Nanobody substitutions against a Pseudomonas DUF3077 domain-containing protein

The starting design is a nanobody (VHH) that cannot be placed with any certainty on its target, a DUF3077 domain-containing protein from Pseudomonas. All structures and binding outcomes here are computed, not measured.

Target sequence, possibly one domain of the protein: MANEPLPELVITGPINRVMELEGKRYALEFVRALGASIRREPIRTKAIADLTRYAVAHPSSVASGIKQVIDMLREA

Starting nanobody: QVQLVETGGGLVQPGGSLRLSCTASGFSVSDYSSNWVRQAPGKGLEWLSSISRSGDEILYADSVKGRFTISRDNAKNTLYLQMNSLQPDDTAVYFCAKTGPSPRGPPRAYWGQGTQVTVSS

Residues are numbered sequentially along each chain, without an antibody numbering scheme. Every substitution is in the binder.

Design 1. P103N and G105L change two CDR3 residues, neither of which has assignable contacts at the start. The pair is predicted to bind far more tightly and becomes the current lead. Leu105 lies against target Tyr26, Glu29 and Phe30, while Asn103 makes no lasting contact. Leucine plausibly gives the loop a hydrophobic anchor on this helix, but removing the proline may also reshape the loop, so neither substitution can take sole credit.

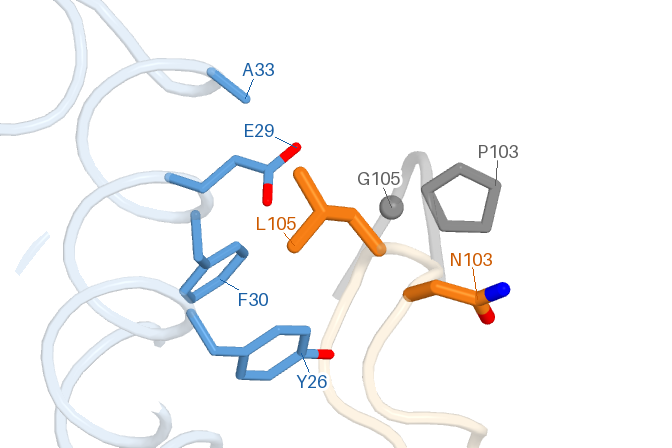
P103N and G105L, with old side chains in gray, new ones in orange, and target Tyr26, Glu29, Phe30 and Ala33 in blue. The close-ups each come from a single predicted structure, whose polar contacts are dashed; only those that persist from model to model count as bonds in the text.

Design 2. G100D replaces a CDR3 glycine that has a backbone hydrogen bond to target Tyr54. It ranks far worse than the current lead. The bond survives, but binder Ala109 loses contact with target Arg53. A charged side chain may be hard to accommodate here, shifting the other end of the loop.

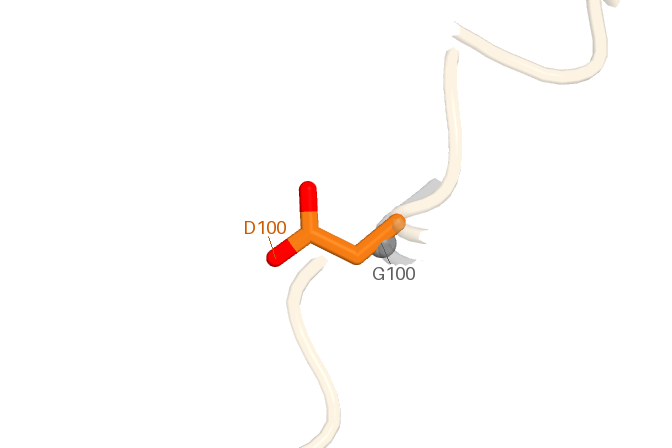
The G100D substitution in close-up.

Design 3. P101G removes a CDR3 proline that only grazes target Tyr26 and Tyr54. Predicted binding is much weaker, and the nanobody no longer has a reliable placement. Since the proline touches so little, its value probably lies in restricting the backbone, which glycine leaves flexible.

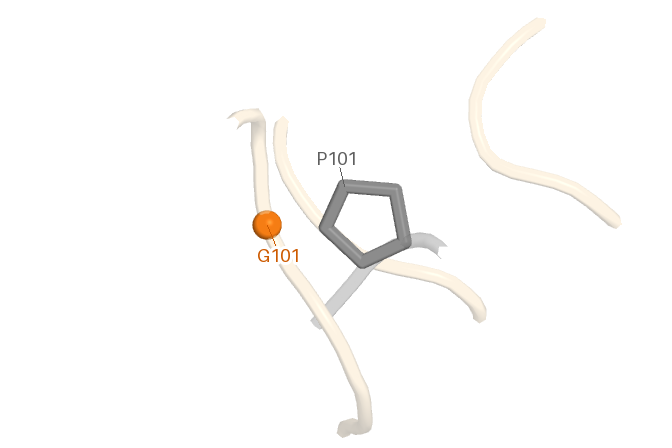
P101G, with the variant laid onto the earlier design's pose.

Design 4. T99N alters a CDR3 threonine resting against target Tyr54 and His58. The design ranks far worse, with no dependable binding geometry. Threonine's compact, branched side chain may fit beside these rings in a way that the more polar amide cannot.

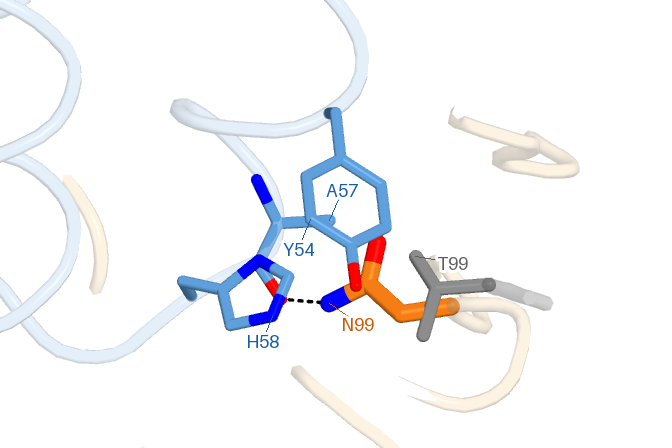
T99N beside target Tyr54, Ala57 and His58.

Design 5. G100S and P107A are made together in CDR3, where Gly100 has its backbone bond to target Tyr54 and Pro107 sits among target Tyr26, Phe30 and Tyr54. The combination is predicted to bind far more weakly. Both positions keep these partners, though binder Ala109 parts from target Arg53. Losing the proline ring could cost rigidity and buried surface, but this design does not separate the two substitutions.

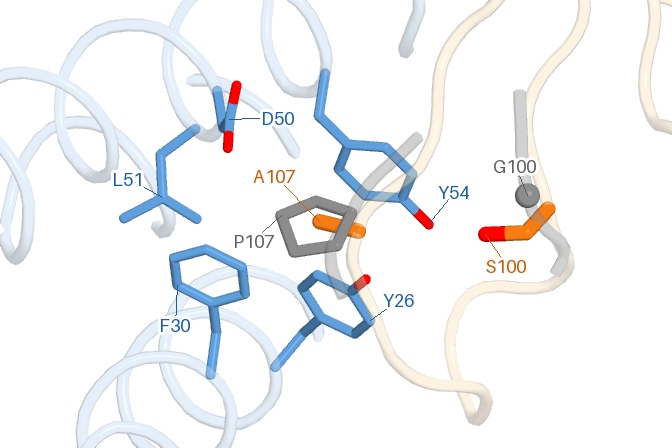
G100S and P107A with target Tyr26, Phe30, Asp50, Leu51 and Tyr54.

Design 6. P106A replaces the CDR3 proline that leans on target Phe30. The result ranks far worse and cannot be placed reliably. Proline likely serves both to hold the turn and to present a ring to the aromatic side chain.

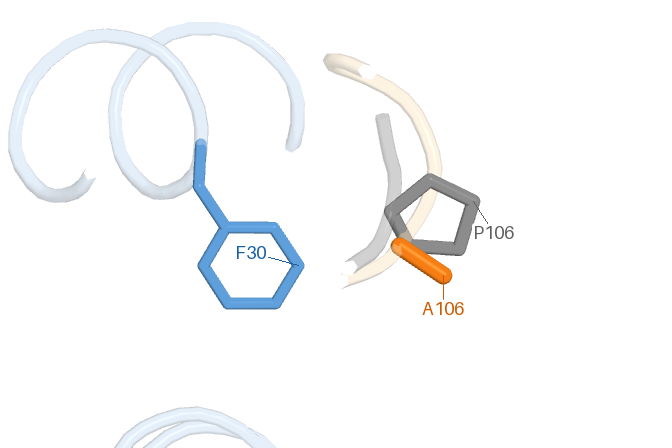
P106A next to target Phe30.

Design 7. L105I exchanges the leucine on target Tyr26, Glu29 and Phe30 for its isomer. The model predicts much weaker binding and gives no trustworthy arrangement of the complex. Isoleucine branches closer to the backbone, which this version of the loop may tolerate poorly.

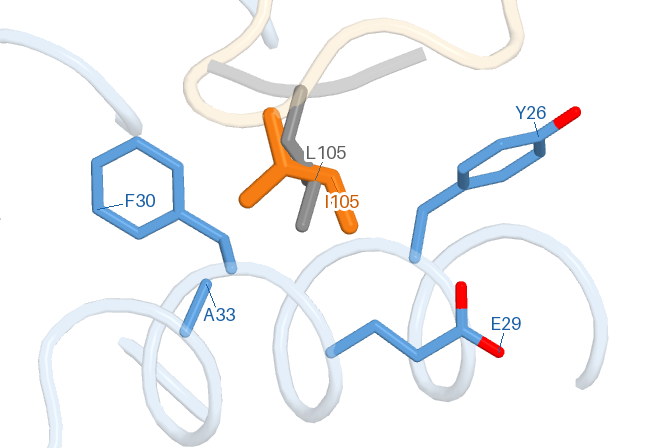
L105I with target Tyr26, Glu29, Phe30 and Ala33.

Design 8. P101F puts an aromatic ring where proline lightly brushes target Tyr26 and Tyr54. It ranks far worse, and its position on the target is uncertain. With both glycine and phenylalanine disfavored, backbone shape seems to matter more here than side-chain size.

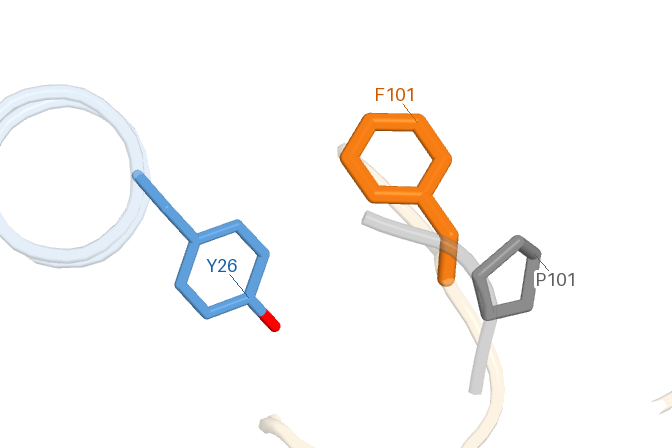
P101F near target Tyr26.

Design 9. S102L changes a CDR3 serine that scarcely reaches target Tyr26 and Tyr54. This design is predicted to bind more tightly and replaces design 1 as the current lead. Leu102 nestles against target Glu22, Tyr26, Tyr54 and Val62, with a backbone hydrogen bond to target Arg25. New backbone bonds also link binder Pro101 to target Tyr54 and binder Pro106 to target Tyr26, while binder Ala109 trades target Arg53 for Tyr54. The leucine probably fills a largely nonpolar space that serine leaves open, seating the whole loop more closely.

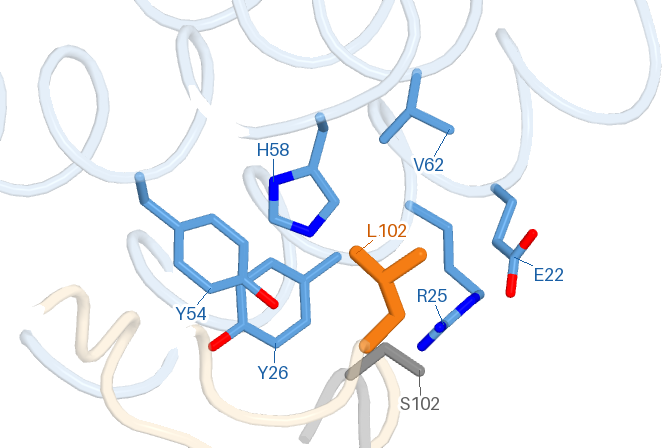
S102L among target Glu22, Arg25, Tyr26, Tyr54, His58 and Val62.

Design 10. L105I is now made with Leu102 present, again replacing the leucine on target Tyr26, Glu29 and Phe30. The ranking is essentially unchanged, and the current lead keeps leucine. Ile105 touches the same residues. The contrast with design 7 suggests that an additional anchor at 102 makes the loop more tolerant of side-chain shape at 105.

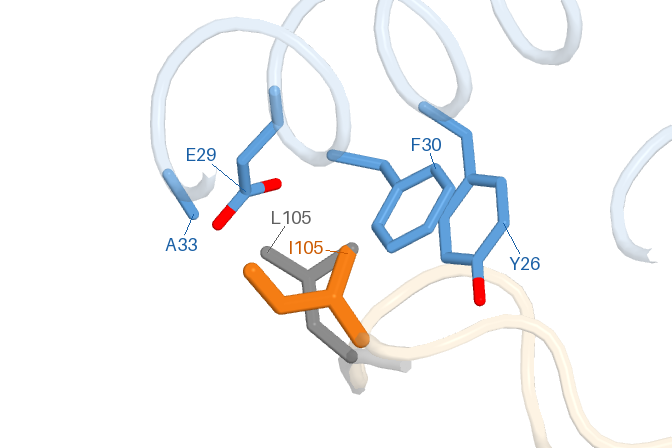
L105I facing target Tyr26, Glu29, Phe30 and Ala33.

Design 11. T99R puts a long, charged side chain in place of the threonine against target Tyr54 and His58. It is predicted to bind more weakly. Arg99 keeps those partners, reaches target Ala57, and hydrogen-bonds to that residue's backbone and to His58; binder Leu102 also meets target His58. The added contacts do not explain the result, though the cost of partly burying a charge might.

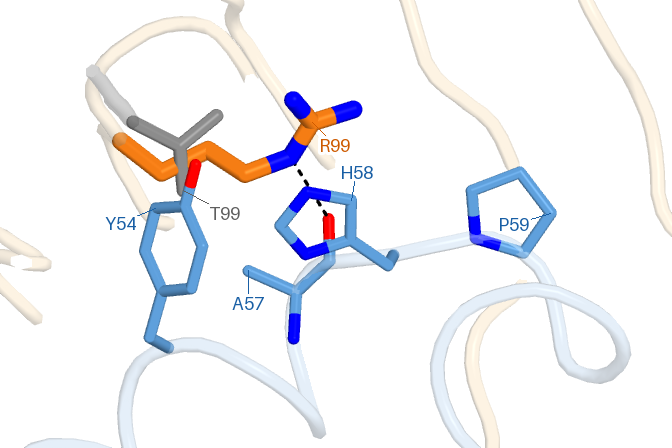
T99R with target Tyr54, Ala57, His58 and Pro59.

Design 12. P106L replaces a proline that now has a backbone bond to target Tyr26 as well as its contact with target Phe30. The design ranks far worse. Leu106 retains the bond but misses Phe30. Binder Leu105 also comes away from target Tyr26 and Phe30, and binder Pro107 from target Leu51. These losses on either side suggest that Pro106 positions its neighbors.

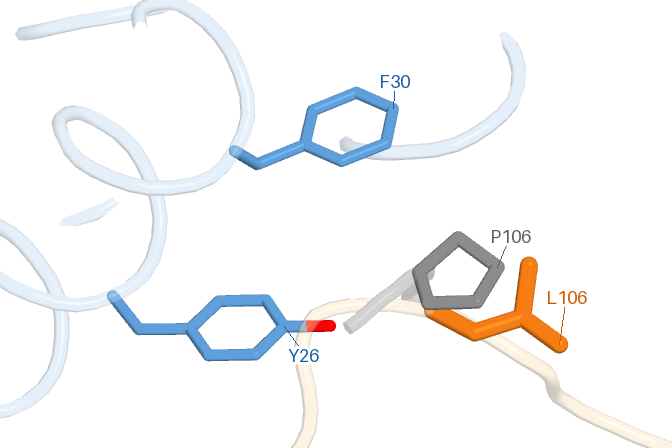
P106L beside target Tyr26 and Phe30.

Design 13. N103L changes a CDR3 asparagine with no persistent partner on the target. Weaker binding is predicted. Leu103 finds no partner either, so contacts offer no explanation. A position that probably faces solvent may simply suit a polar residue better.

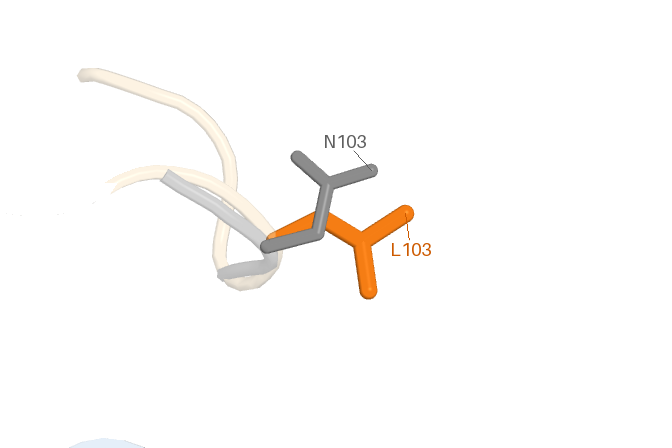
The N103L substitution in close-up.

Design 14. G100S, this time alone, replaces the glycine whose backbone bonds to target Tyr54. It ranks better and is carried forward as the current lead. Ser100 keeps the bond, while the one between binder Pro101 and target Tyr54 disappears, so the contacts do not account for the gain. A small, neutral side chain may steady the loop without aspartate's charge. This casts suspicion on P107A in design 5, although that design also lacks Leu102.

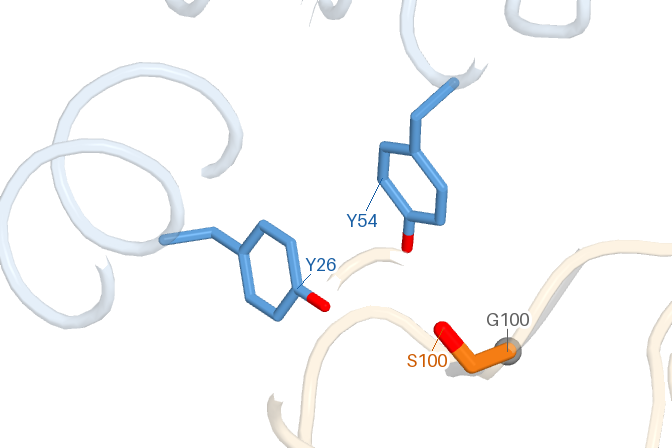
G100S with target Tyr26 and Tyr54.

Design 15. L105P introduces proline where leucine covers target Tyr26, Glu29 and Phe30. The variant is expected to bind more weakly. Pro105 holds both aromatic residues but loses Glu29, while binder Leu102 gains target His58 and binder Pro107 gains target Asp50. Proline's shorter reach, or its constraint on the backbone, may outweigh these additions.

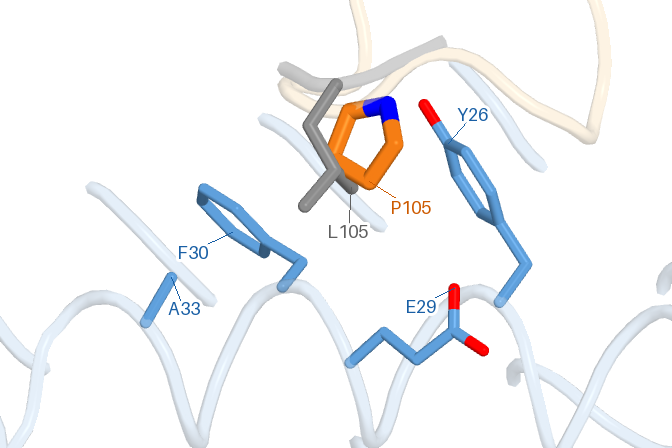
L105P alongside target Tyr26, Glu29, Phe30 and Ala33.

Design 16. A97L and P101I alter two residues with only glancing contacts: Ala97, at the base of CDR3, near target Ala57, and Pro101 near target Tyr26 and Tyr54. Together they rank far worse. Ile101 remains peripheral. Binder Leu97 and Trp47 now press on target Ala57, while binder Trp111 loses both that residue and its hydrogen bond to the backbone of target Arg53. Leucine may crowd out Trp111, and losing Pro101 may loosen the loop, but their shares are unknown.

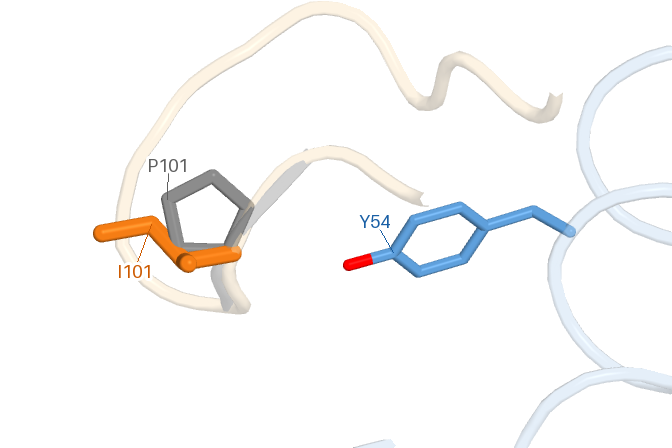
P101I near target Tyr54.

Design 17. R108P replaces a CDR3 arginine that just skims target Tyr54. Binding is predicted to be far weaker, and no convincing complex emerges. Another proline directly after Pro106 and Pro107 may force a backbone shape that does not fit the site.

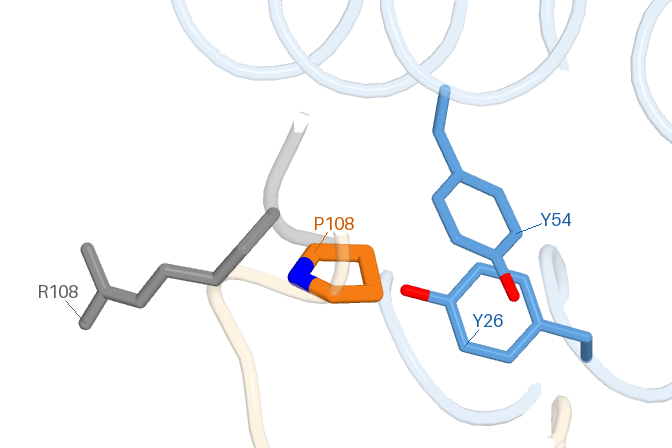
R108P with target Tyr26 and Tyr54.

Design 14 is the best overall. It carries G100S, S102L, P103N and G105L, ranks far better than the start, and has a confidently predicted interface.

Final nanobody: QVQLVETGGGLVQPGGSLRLSCTASGFSVSDYSSNWVRQAPGKGLEWLSSISRSGDEILYADSVKGRFTISRDNAKNTLYLQMNSLQPDDTAVYFCAKTSPLNRLPPRAYWGQGTQVTVSS

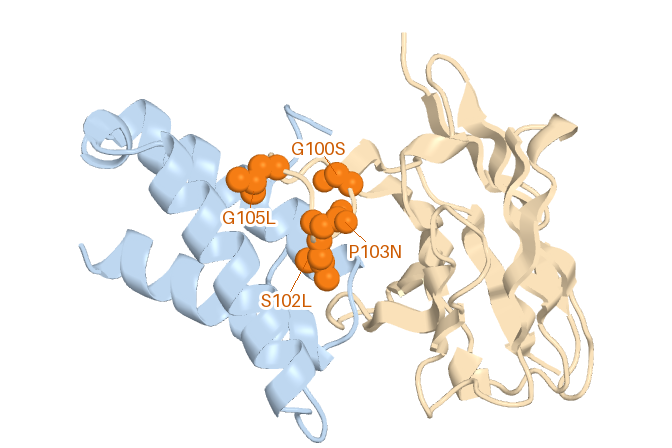
The final complex, with the target in pale blue, the binder in pale orange, and side chains that differ from the start as orange spheres.

For this target, the predictions favor a well-shaped, nonpolar CDR3 laid over the helical aromatic residues Tyr26, Phe30 and Tyr54. Binder positions 102 and 105 favor leucine, with isoleucine tolerated at 105 once Leu102 is present. Binder Pro106 and Pro107 set their rings against the aromatics, and Pro101 appears to support the loop's shape. Backbone hydrogen bonds join binder Ser100 to target Tyr54, and binder Arg104 and Pro106 to target Tyr26. Among the residues tried, threonine is preferred at 99, serine at 100 and polar asparagine at 103.

The rest of the modelled interface lies mainly around target Val56 to Pro59. Binder Asn35 meets target Ala57, framework Leu45 meets target Pro7 and Val56, and framework Trp47 covers target His58 and Pro59. Framework Trp111 rests on target Met1, Val56 and Ala57 and bonds to the backbone of target Arg53. These binder positions are not varied, so their preferences remain untested.

The predictions disfavor replacing the prolines at 101, 106 and possibly 107, or adding proline at 105 or 108. They also weigh against aspartate at 100, asparagine or arginine at 99, and leucine at 103. Added hydrophobic bulk is favored where it reaches the target's aromatic patch and leaves the loop's shape intact.